# Antibody Fv substitutions against the Paenibacillus BC1872 family protein

Target, the BC1872 family protein from Paenibacillus: MTQTALTREQVLALKPGNNLDLIVAIEVMGHEPGEFKDGWIKLGPKFEGCPKRYSTDMSAAWEVIKTVQKEWAWEMKMHNTACEVDVYIGRKVYTSKNVSEAICKAALLAVLDI

Starting Fv, numbered sequentially along each chain: VH: QVQLQESGPGLVAPSQSLSITCTVSGFSLTDVAVNWVRQPPGKGLEWLGMIAGNGNANYNSALKSRLSISKDNSKSQVFLKMNSLHTDDTARYYCARPRRRGLKYWGQGTTLTVSS VL: DIVLTQSPASLSASVGETVTITCRASGNIKRFFAWYQQKQGKSPQLLVYYTSRLADGVPSRFSGSGSGTQYSLKINSLQPEDFGSYYCQHIKSPPFTFGGGTKLEIK

Predicted structure:
Amino acid sequence: MTQTALTREQVLALKPGNNLDLIVAIEVMGHEPGEFKDGWIKLGPKFEGCPKRYSTDMSAAWEVIKTVQKEWAWEMKMHNTACEVDVYIGRKVYTSKNVSEAICKAALLAVLDI
Amino acid sequence: QVQLQESGPGLVAPSQSLSITCTVSGFSLTDVAVNWVRQPPGKGLEWLGMIAGNGNANYNSALKSRLSISKDNSKSQVFLKMNSLHTDDTARYYCARPRRRGLKYWGQGTTLTVSS
Amino acid sequence: DIVLTQSPASLSASVGETVTITCRASGNIKRFFAWYQQKQGKSPQLLVYYTSRLADGVPSRFSGSGSGTQYSLKINSLQPEDFGSYYCQHIKSPPFTFGGGTKLEIK
Repeated sequence: MTQTALTREQVLALKPGNNLDLIVAIEVMGHEPGEFKDGWIKLGPKFEGCPKRYSTDMSAAWEVIKTVQKEWAWEMKMHNTACEVDVYIGRKVYTSKNVSEAICKAALLAVLDI
Repeated sequence: QVQLQESGPGLVAPSQSLSITCTVSGFSLTDVAVNWVRQPPGKGLEWLGMIAGNGNANYNSALKSRLSISKDNSKSQVFLKMNSLHTDDTARYYCARPRRRGLKYWGQGTTLTVSS
Repeated sequence: DIVLTQSPASLSASVGETVTITCRASGNIKRFFAWYQQKQGKSPQLLVYYTSRLADGVPSRFSGSGSGTQYSLKINSLQPEDFGSYYCQHIKSPPFTFGGGTKLEIK
């Protein structure tokens, strides 16, 4: 892993997309960063590729929940007037109109304890 | 300050049951799992089980039929119960809590001796 | 269940030497892997989490590495306070098993 740890501010500033997905893949889902191309992860002994779309695809985001629920409780609260969701993982929370983004960020805050 | 402390009966006869309590402070049991680990004298660490923040428990496969983990969130207590004790269950029993995917916080442990 | 085979079971080394302890898993545990130090009469202490990250306060002479099924703990420039027992653990999925341990003795 790199010498620089991620801060809360850095996590919160990430936008849905490949960069957030990459960080989730590495920090939450246990994948190793790839060696062939920036933004890739190792998928097998000689295979690399893009991470799953954790921050934009709910099916991929659900895999994040299944992984973190081994150690943390989780809860989702919907706010119909603002069309937002609060995602709690342990005592960390993130609120977004994008449920997948909220899952990814709450998971990162929890596993990194930031 | 995160703290965990185990308390138990010390000495128990074979075939009876064990109950050990882990009392925690500095965190909420609803947020994070608590693990149980034991260590027989002169031997290595053996994972016994854990109880997640939501109350779901998982157990060591070999001990599953004799083992029960529960908790009381309001009292900040986790309970380890084991039935049908054998002398092989003599060990030091620890509770431990993860941080960033390692068991960072451990109690001091409590010794259980199973002897007639 | 994933079984961890830790080696060596015991090791003697001199102050200043570099030692390596290994742990082999029976299945892919990705980066869900930790190392612990236990001094006699004390509770285990976390050294390394998530395969290669040092716990707070752990000297930089300790390092963890590995991927897939093969994991190592390396201690550079061994110091007298490093003797004791070392355990690996995976946290991929329950049961979260430990390796059998390595007793490190200083010559």

All structures here are computed, and every binding outcome is a prediction drawn from them, not a measurement.

## Trial 1: heavy R101Y

When introduced into this binder, heavy R101Y is predicted to improve binding. In CDR-H3, the arginine hydrogen-bonds to the backbone of target E27 and V28 and rests against W72 and V111. Tyrosine keeps the V28 bond, lies against target T67, V68 and E71, and adds a backbone hydrogen bond to E71.

Nearby, heavy V32 gains contact with target E71 and W72, and heavy R99 trades its salt bridge with target D113 for a bond to the V111 backbone. A rigid ring with a polar tip probably suits this site between helices better than a flexible, charged chain. The substitution is carried forward.

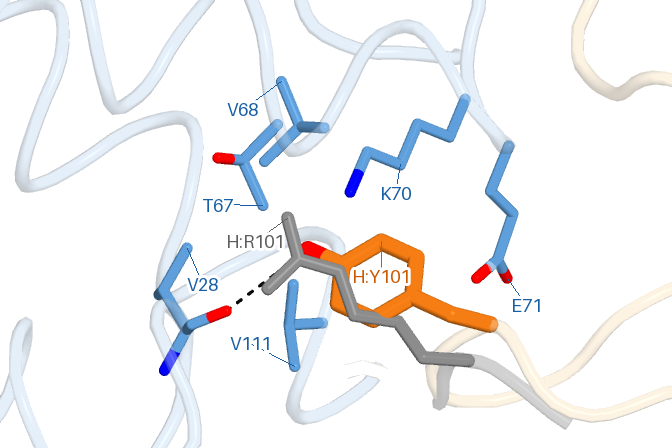
Heavy R101Y near target V28, T67 and E71, with the old binder laid onto the new pose, the old side chain gray, the new one orange and target residues blue. Throughout, dashed lines are the polar contacts of just the one model drawn; the description keeps to bonds found in a majority of the models.

## Trial 2: heavy A33N and light Y50I

On the matter of heavy A33N with light Y50I, predicted binding improves. In CDR-H1, asparagine keeps alanine's backbone hydrogen bond with target E71 and adds bonds to the backbone of Q69 and K70. Its amide is well suited to the exposed carbonyls typical of a helix end.

In CDR-L2, isoleucine gives up tyrosine's bonds to the backbone of target E27 and V28 but still touches G30. Heavy Y101, light F32 and light I91 all gain contact with target K70. Neither substitution can be credited alone, and both are carried forward.

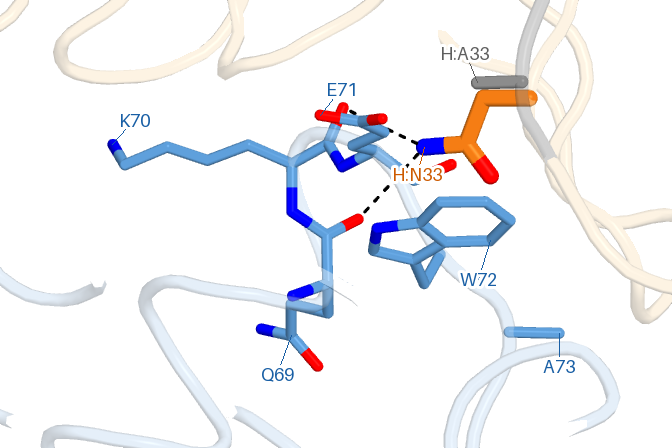
Heavy A33N beside target Q69, K70 and E71.

## Trial 3: light I91L

Against the target, the light I91L variant is predicted to perform worse than the best design so far. This CDR-L3 residue keeps its backbone hydrogen bond to target K70 but no longer packs against it. Bonds from heavy R100 to target V111 and from light S52 to target E32 also disappear. Leucine branches farther from the backbone than isoleucine, so shape may be the problem. Isoleucine stays.

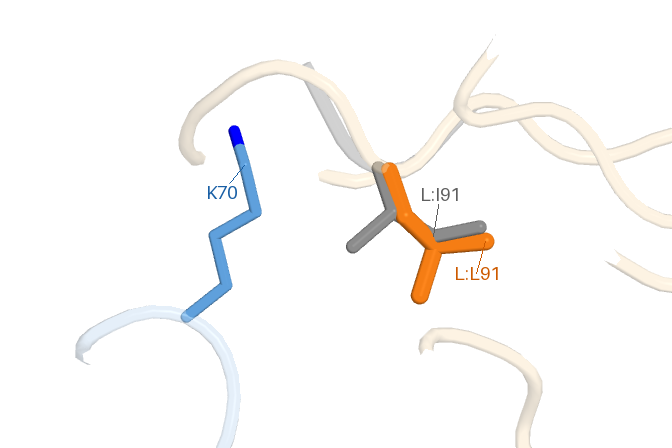
Light I91L beside target K70.

## Trial 4: light S52N and light I91T

When introduced together, light S52N and I91T have essentially no effect on predicted binding. Asparagine in CDR-L2 preserves serine's hydrogen bond to target E32. Threonine keeps the backbone bond to target K70 and loses the packing, while light F96 moves against K70 and light K92 loses its bond to it. Lost packing at light 91 is therefore not always costly. The pair is not adopted.

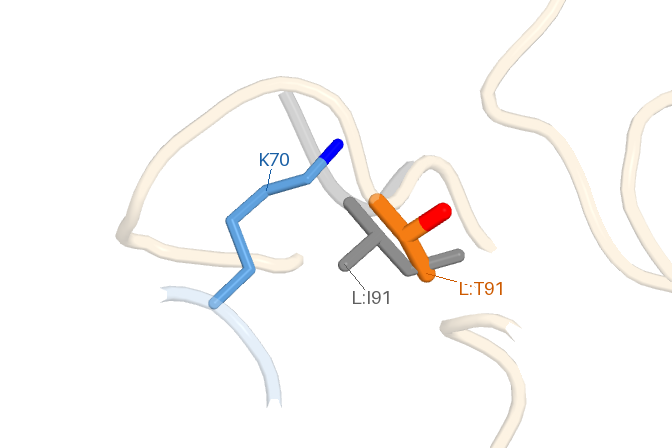
Light I91T beside target K70.

## Trial 5: heavy V32K and light R31K

With heavy V32K and light R31K, predicted binding suffers. The heavy lysine retains valine's contacts with target E71 and W72 and adds a salt bridge to E71. In CDR-L1, however, arginine had bonded to the backbone of target G30 and formed a salt bridge with E32, whereas lysine only grazes G30. Arginine's broad guanidinium group may span partners that lysine cannot, although either substitution could be responsible. Both are dropped.

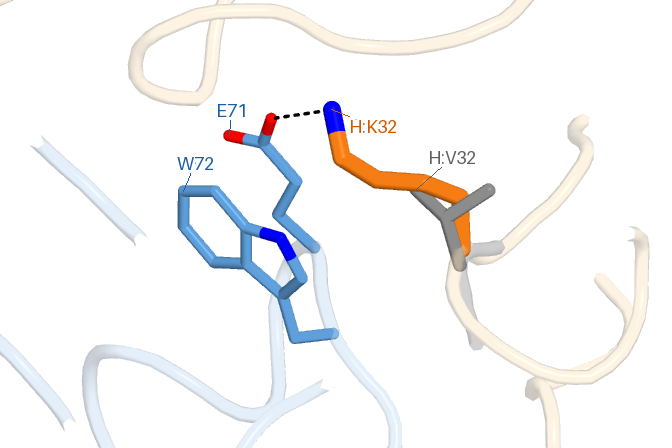
Heavy V32K beside target E71 and W72.

## Trial 6: heavy Y101R

The heavy Y101R variant is predicted to perform far worse than the best design so far. The restored arginine forms a salt bridge with target E71 and touches V111, but tyrosine's hydrogen bonds to V28 and E71 vanish, along with its packing on T67 and K70. Heavy R99 and R100 also lose their bonds to target V111. The ring appears to position the surrounding loop in a way that a new charge pair cannot replace. Tyrosine stays.

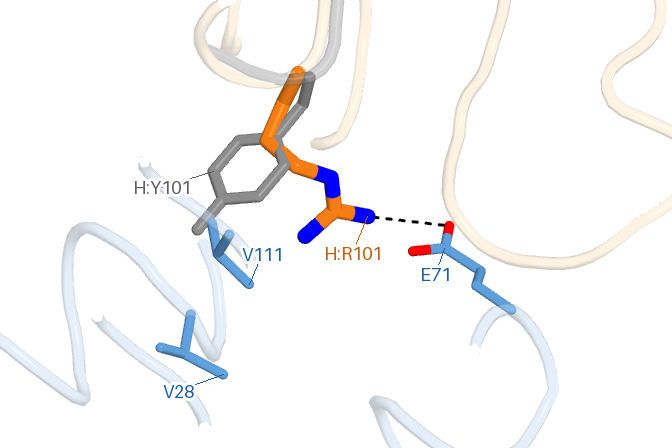
Heavy Y101R near target V28, E71 and V111, with the old binder laid onto the new pose.

## Trial 7: heavy D31N and heavy R97G

When introduced into this binder, heavy D31N and R97G are predicted to impair binding severely. In CDR-H1, the aspartate shares a backbone hydrogen bond with target A73 and lies against G90 and R91. The arginine, at the base of CDR-H3, only brushes target W72.

The variant cannot be placed reliably on the target, so its contacts offer no explanation. Removing a negative charge near target R91 could matter, as could loosening CDR-H3 with glycine. Neither substitution is kept.

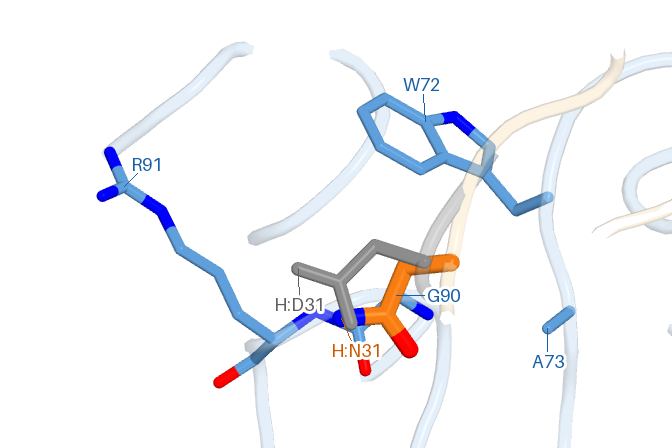
Heavy D31N near target A73, G90 and R91, with the variant laid onto the earlier design's pose.

## Trial 8: heavy R97N and heavy R100S

On the matter of heavy R97N with R100S, predicted binding suffers greatly. Asparagine makes no stable target contact. Serine keeps the backbone bond to target E71 but loses arginine's salt bridge with E27 and both its bond and its packing with V111. Light R31 also loses its salt bridge to target E32. The damage could come from these losses, from altered loop support at heavy 97, or from both. The pair is dropped.

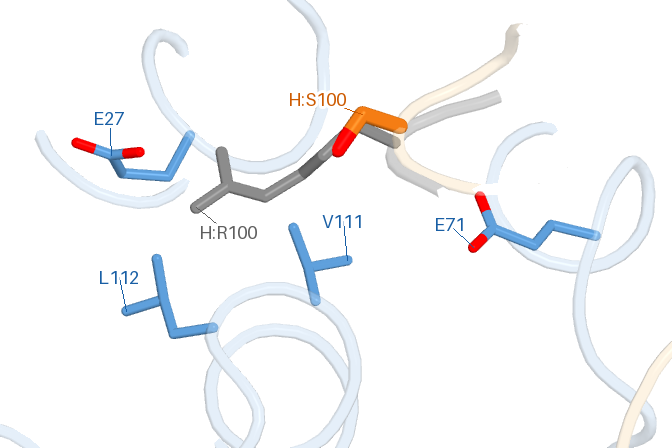
Heavy R100S near target E27, E71 and V111.

## Trial 9: heavy R100V

Against the target, the heavy R100V variant is predicted to perform on par with the best design so far. Valine gives up the salt bridge with target E27 and the hydrogen bond to V111, yet retains the backbone bond to E71 and the packing on V111. The charge thus seems dispensable, and a compact nonpolar contact may be enough. With no gain, arginine stays.

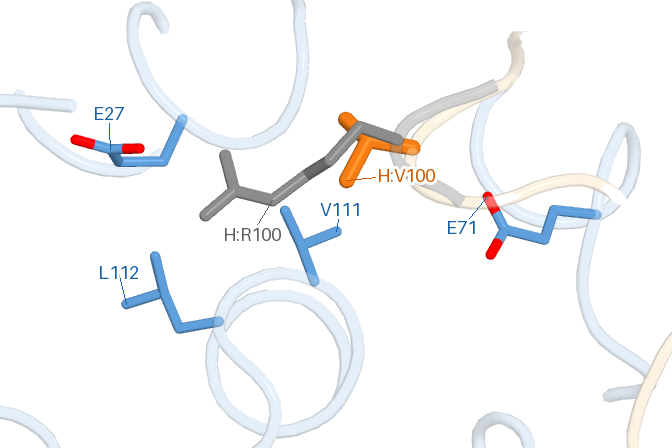
Heavy R100V near target E27, E71 and V111.

## Trial 10: light S52H

When introduced into this binder, light S52H leaves predicted binding about the same. Histidine rests against target E32 where serine made a hydrogen bond. Light R31 loses its salt bridge to E32 and finds new bonds to target M29 and H31. This target loop seems to accept alternative sets of polar contacts. Serine is retained.

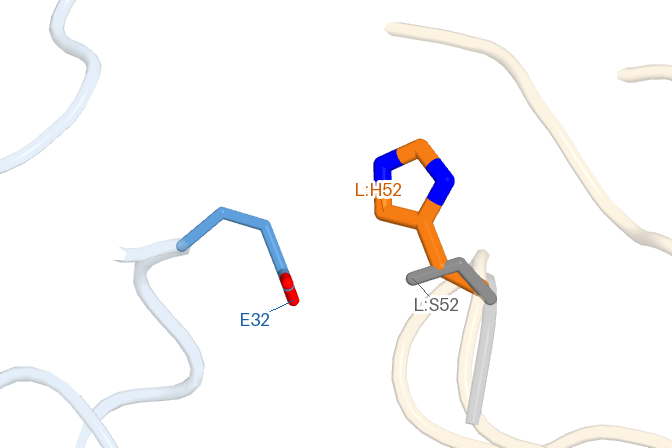
Light S52H beside target E32.

## Trial 11: light I91V and light K92I

With light I91V and K92I, predicted binding is essentially unaffected. Both positions keep their backbone hydrogen bonds to target K70, which need no particular side chain. Valine loses the packing on K70, as leucine and threonine did. Isoleucine, threonine and valine all branch at the beta carbon, so that shape may explain why leucine fares differently, though threonine and valine each come with a second substitution. The pair is not adopted.

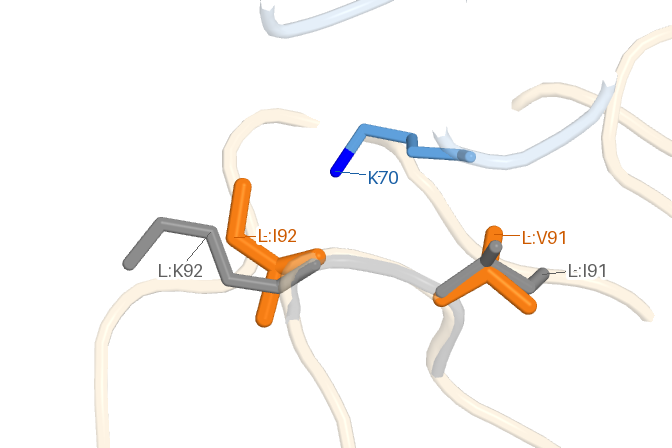
Light I91V and K92I beside target K70.

## Trial 12: heavy G53A and light F96M

The variant carrying heavy G53A and light F96M is predicted to perform worse than the best design so far. In CDR-H2, alanine turns a marginal contact with target A73 into packing. In CDR-L3, methionine loses phenylalanine's faint contact with target K70, and light I91 stops packing there too. The added methyl may constrain its loop, or the missing ring may have supported its neighbours, but the contacts do not settle this. Both are dropped.

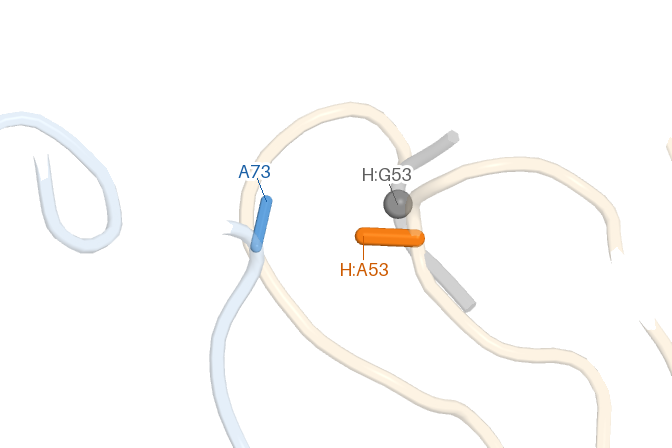
Heavy G53A beside target A73.

## Trial 13: heavy R100L and light R53F

When introduced together, heavy R100L and light R53F are predicted to impair binding severely. Leucine keeps only the backbone bond to target E71, missing the V111 contact that valine preserved. In CDR-L2, arginine had bonded to the backbone of target I26 and H31 and formed a salt bridge with E32. Phenylalanine merely lies against G30 and E32.

Light R31 loses its salt bridge to target E32 as well. Putting a nonpolar ring against this polar loop is a plausible cause, but leucine may contribute. Neither is kept.

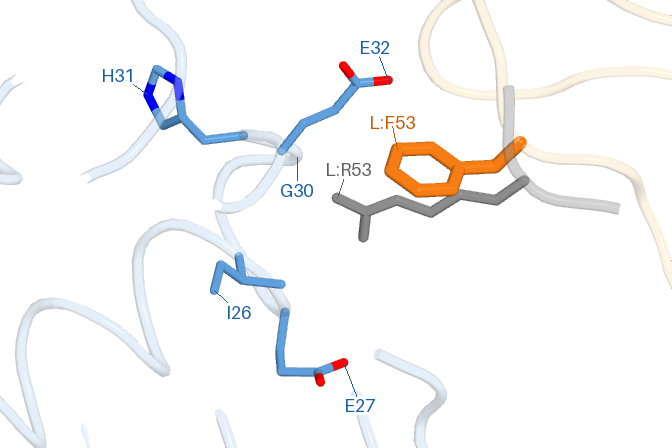
Light R53F near target I26, G30, H31 and E32.

## Trial 14: light I50V

On the matter of light I50V, predicted binding is about unchanged. Valine sits against target G30 just as isoleucine does, although light R53 loses its packing on target I26. Glycine leaves the backbone exposed, and either branched side chain seems sufficient to cover it. Isoleucine stays.

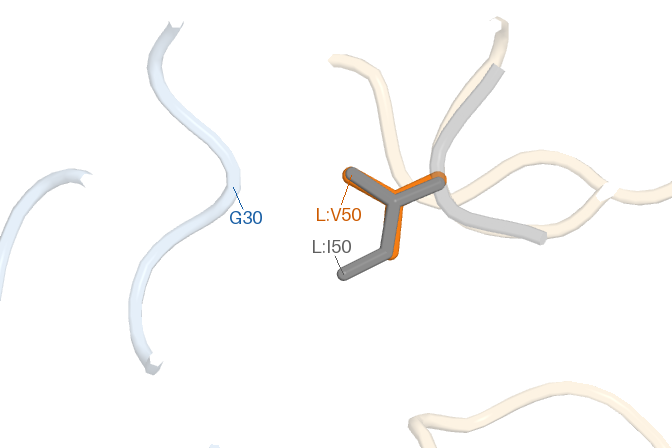
Light I50V beside target G30.

## Trial 15: heavy Y101F

Against the target, the heavy Y101F variant is predicted to perform worse than the best design so far. The ring packs broadly on target V28, T67, V68, K70 and E71 and keeps the backbone bond to E71. Without the hydroxyl, however, the bond to the V28 backbone is gone, and light F32 and I91 lose contact with target K70. The penalty is smaller than with arginine, suggesting that ring and hydroxyl both contribute. Tyrosine stays.

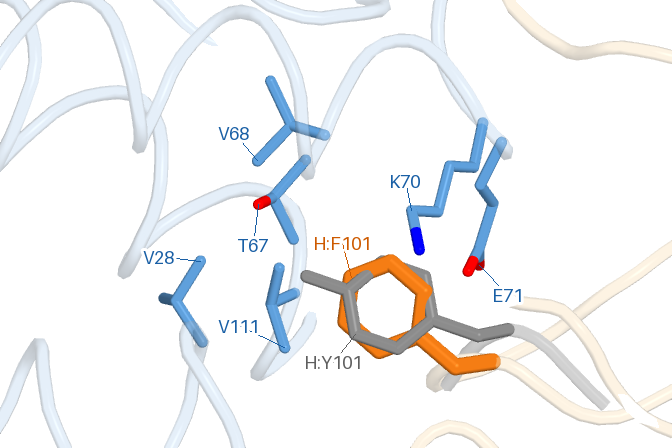
Heavy Y101F among target V28, T67, V68, K70 and E71.

## Trial 16: heavy R97S and light I50R

When introduced into this binder, heavy R97S and light I50R are predicted to impair binding greatly. Serine has no lasting target contact. The light arginine replaces packing on target G30 with bonds to the I26 and E27 backbone and a salt bridge to E27, while heavy R100 loses its own bridge to E27.

Every variant that replaces heavy R97 fares far worse, although that arginine hardly reaches the target. This suggests a structural role, but a second substitution is always present. The pair is dropped.

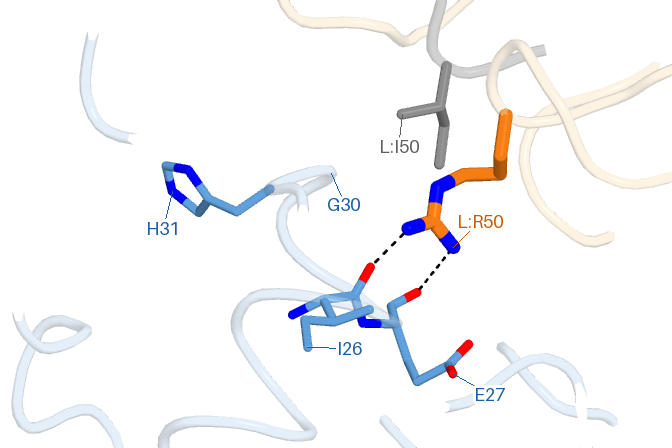
Light I50R near target I26, E27 and G30.

## Trial 17: light F96Y

With light F96Y, predicted binding is essentially unaffected. Both rings only skim target K70, and the added hydroxyl finds no partner on the target. Light R53 loses its packing on target I26 without evident cost. Phenylalanine is retained.

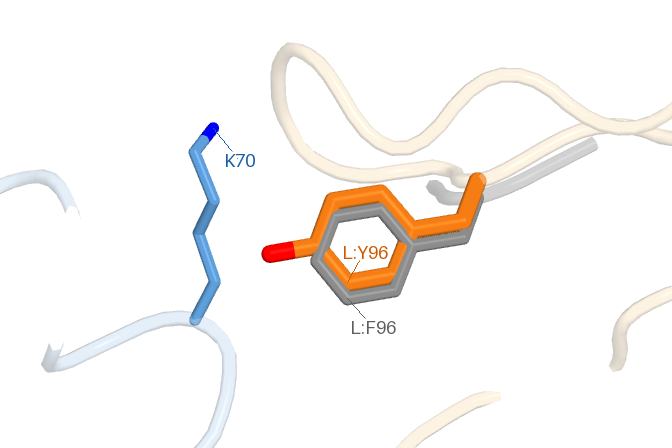
Light F96Y beside target K70.

## The final design

The best design overall comes from trial 2 and carries heavy A33N, heavy R101Y and light Y50I. It has a confidently modelled interface and is predicted to bind far better than the starting Fv.

Final sequence: VH: QVQLQESGPGLVAPSQSLSITCTVSGFSLTDVNVNWVRQPPGKGLEWLGMIAGNGNANYNSALKSRLSISKDNSKSQVFLKMNSLHTDDTARYYCARPRRYGLKYWGQGTTLTVSS VL: DIVLTQSPASLSASVGETVTITCRASGNIKRFFAWYQQKQGKSPQLLVYITSRLADGVPSRFSGSGSGTQYSLKINSLQPEDFGSYYCQHIKSPPFTFGGGTKLEIK

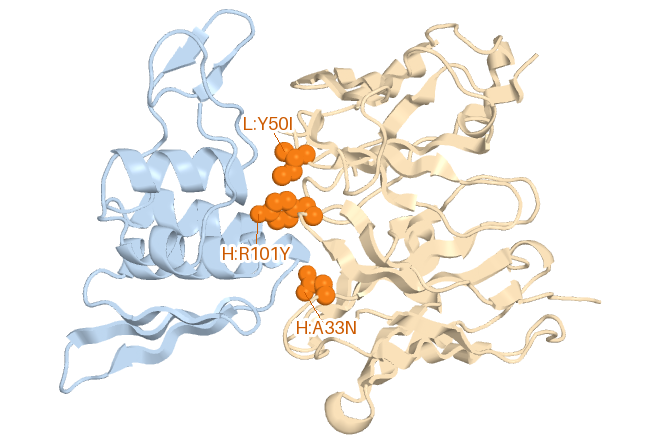
The whole final complex, with the target pale blue, the binder pale orange and the side chains that differ from the start as orange spheres.

## What this target wants from a binder

The predictions favor hydrogen bonds to the target's backbone around Q69 to A73 and I26 to H31, supported by close packing. The clearest preference is tyrosine at heavy 101, with its ring against target T67 and K70 and its hydroxyl bonded to V28. Asparagine at heavy 33, bonding to target Q69 and K70, is favored together with a branched nonpolar residue at light 50, over target G30.

On less direct evidence, the predictions favor keeping heavy D31 near target R91, heavy R97 at the base of CDR-H3, and light R31 and R53 against the loop bearing target E32. Light 91 appears to prefer a beta-branched side chain. Heavy 100 accepts arginine or valine, both of which pack on target V111, and light 52, 92 and 96 tolerate some variation.

The predictions disfavor arginine or phenylalanine at heavy 101 and leucine at light 91. They also give little reason to trade fit for charge, since the variants that place a new salt bridge at heavy 32, heavy 101 or light 50 all have poorer predicted binding.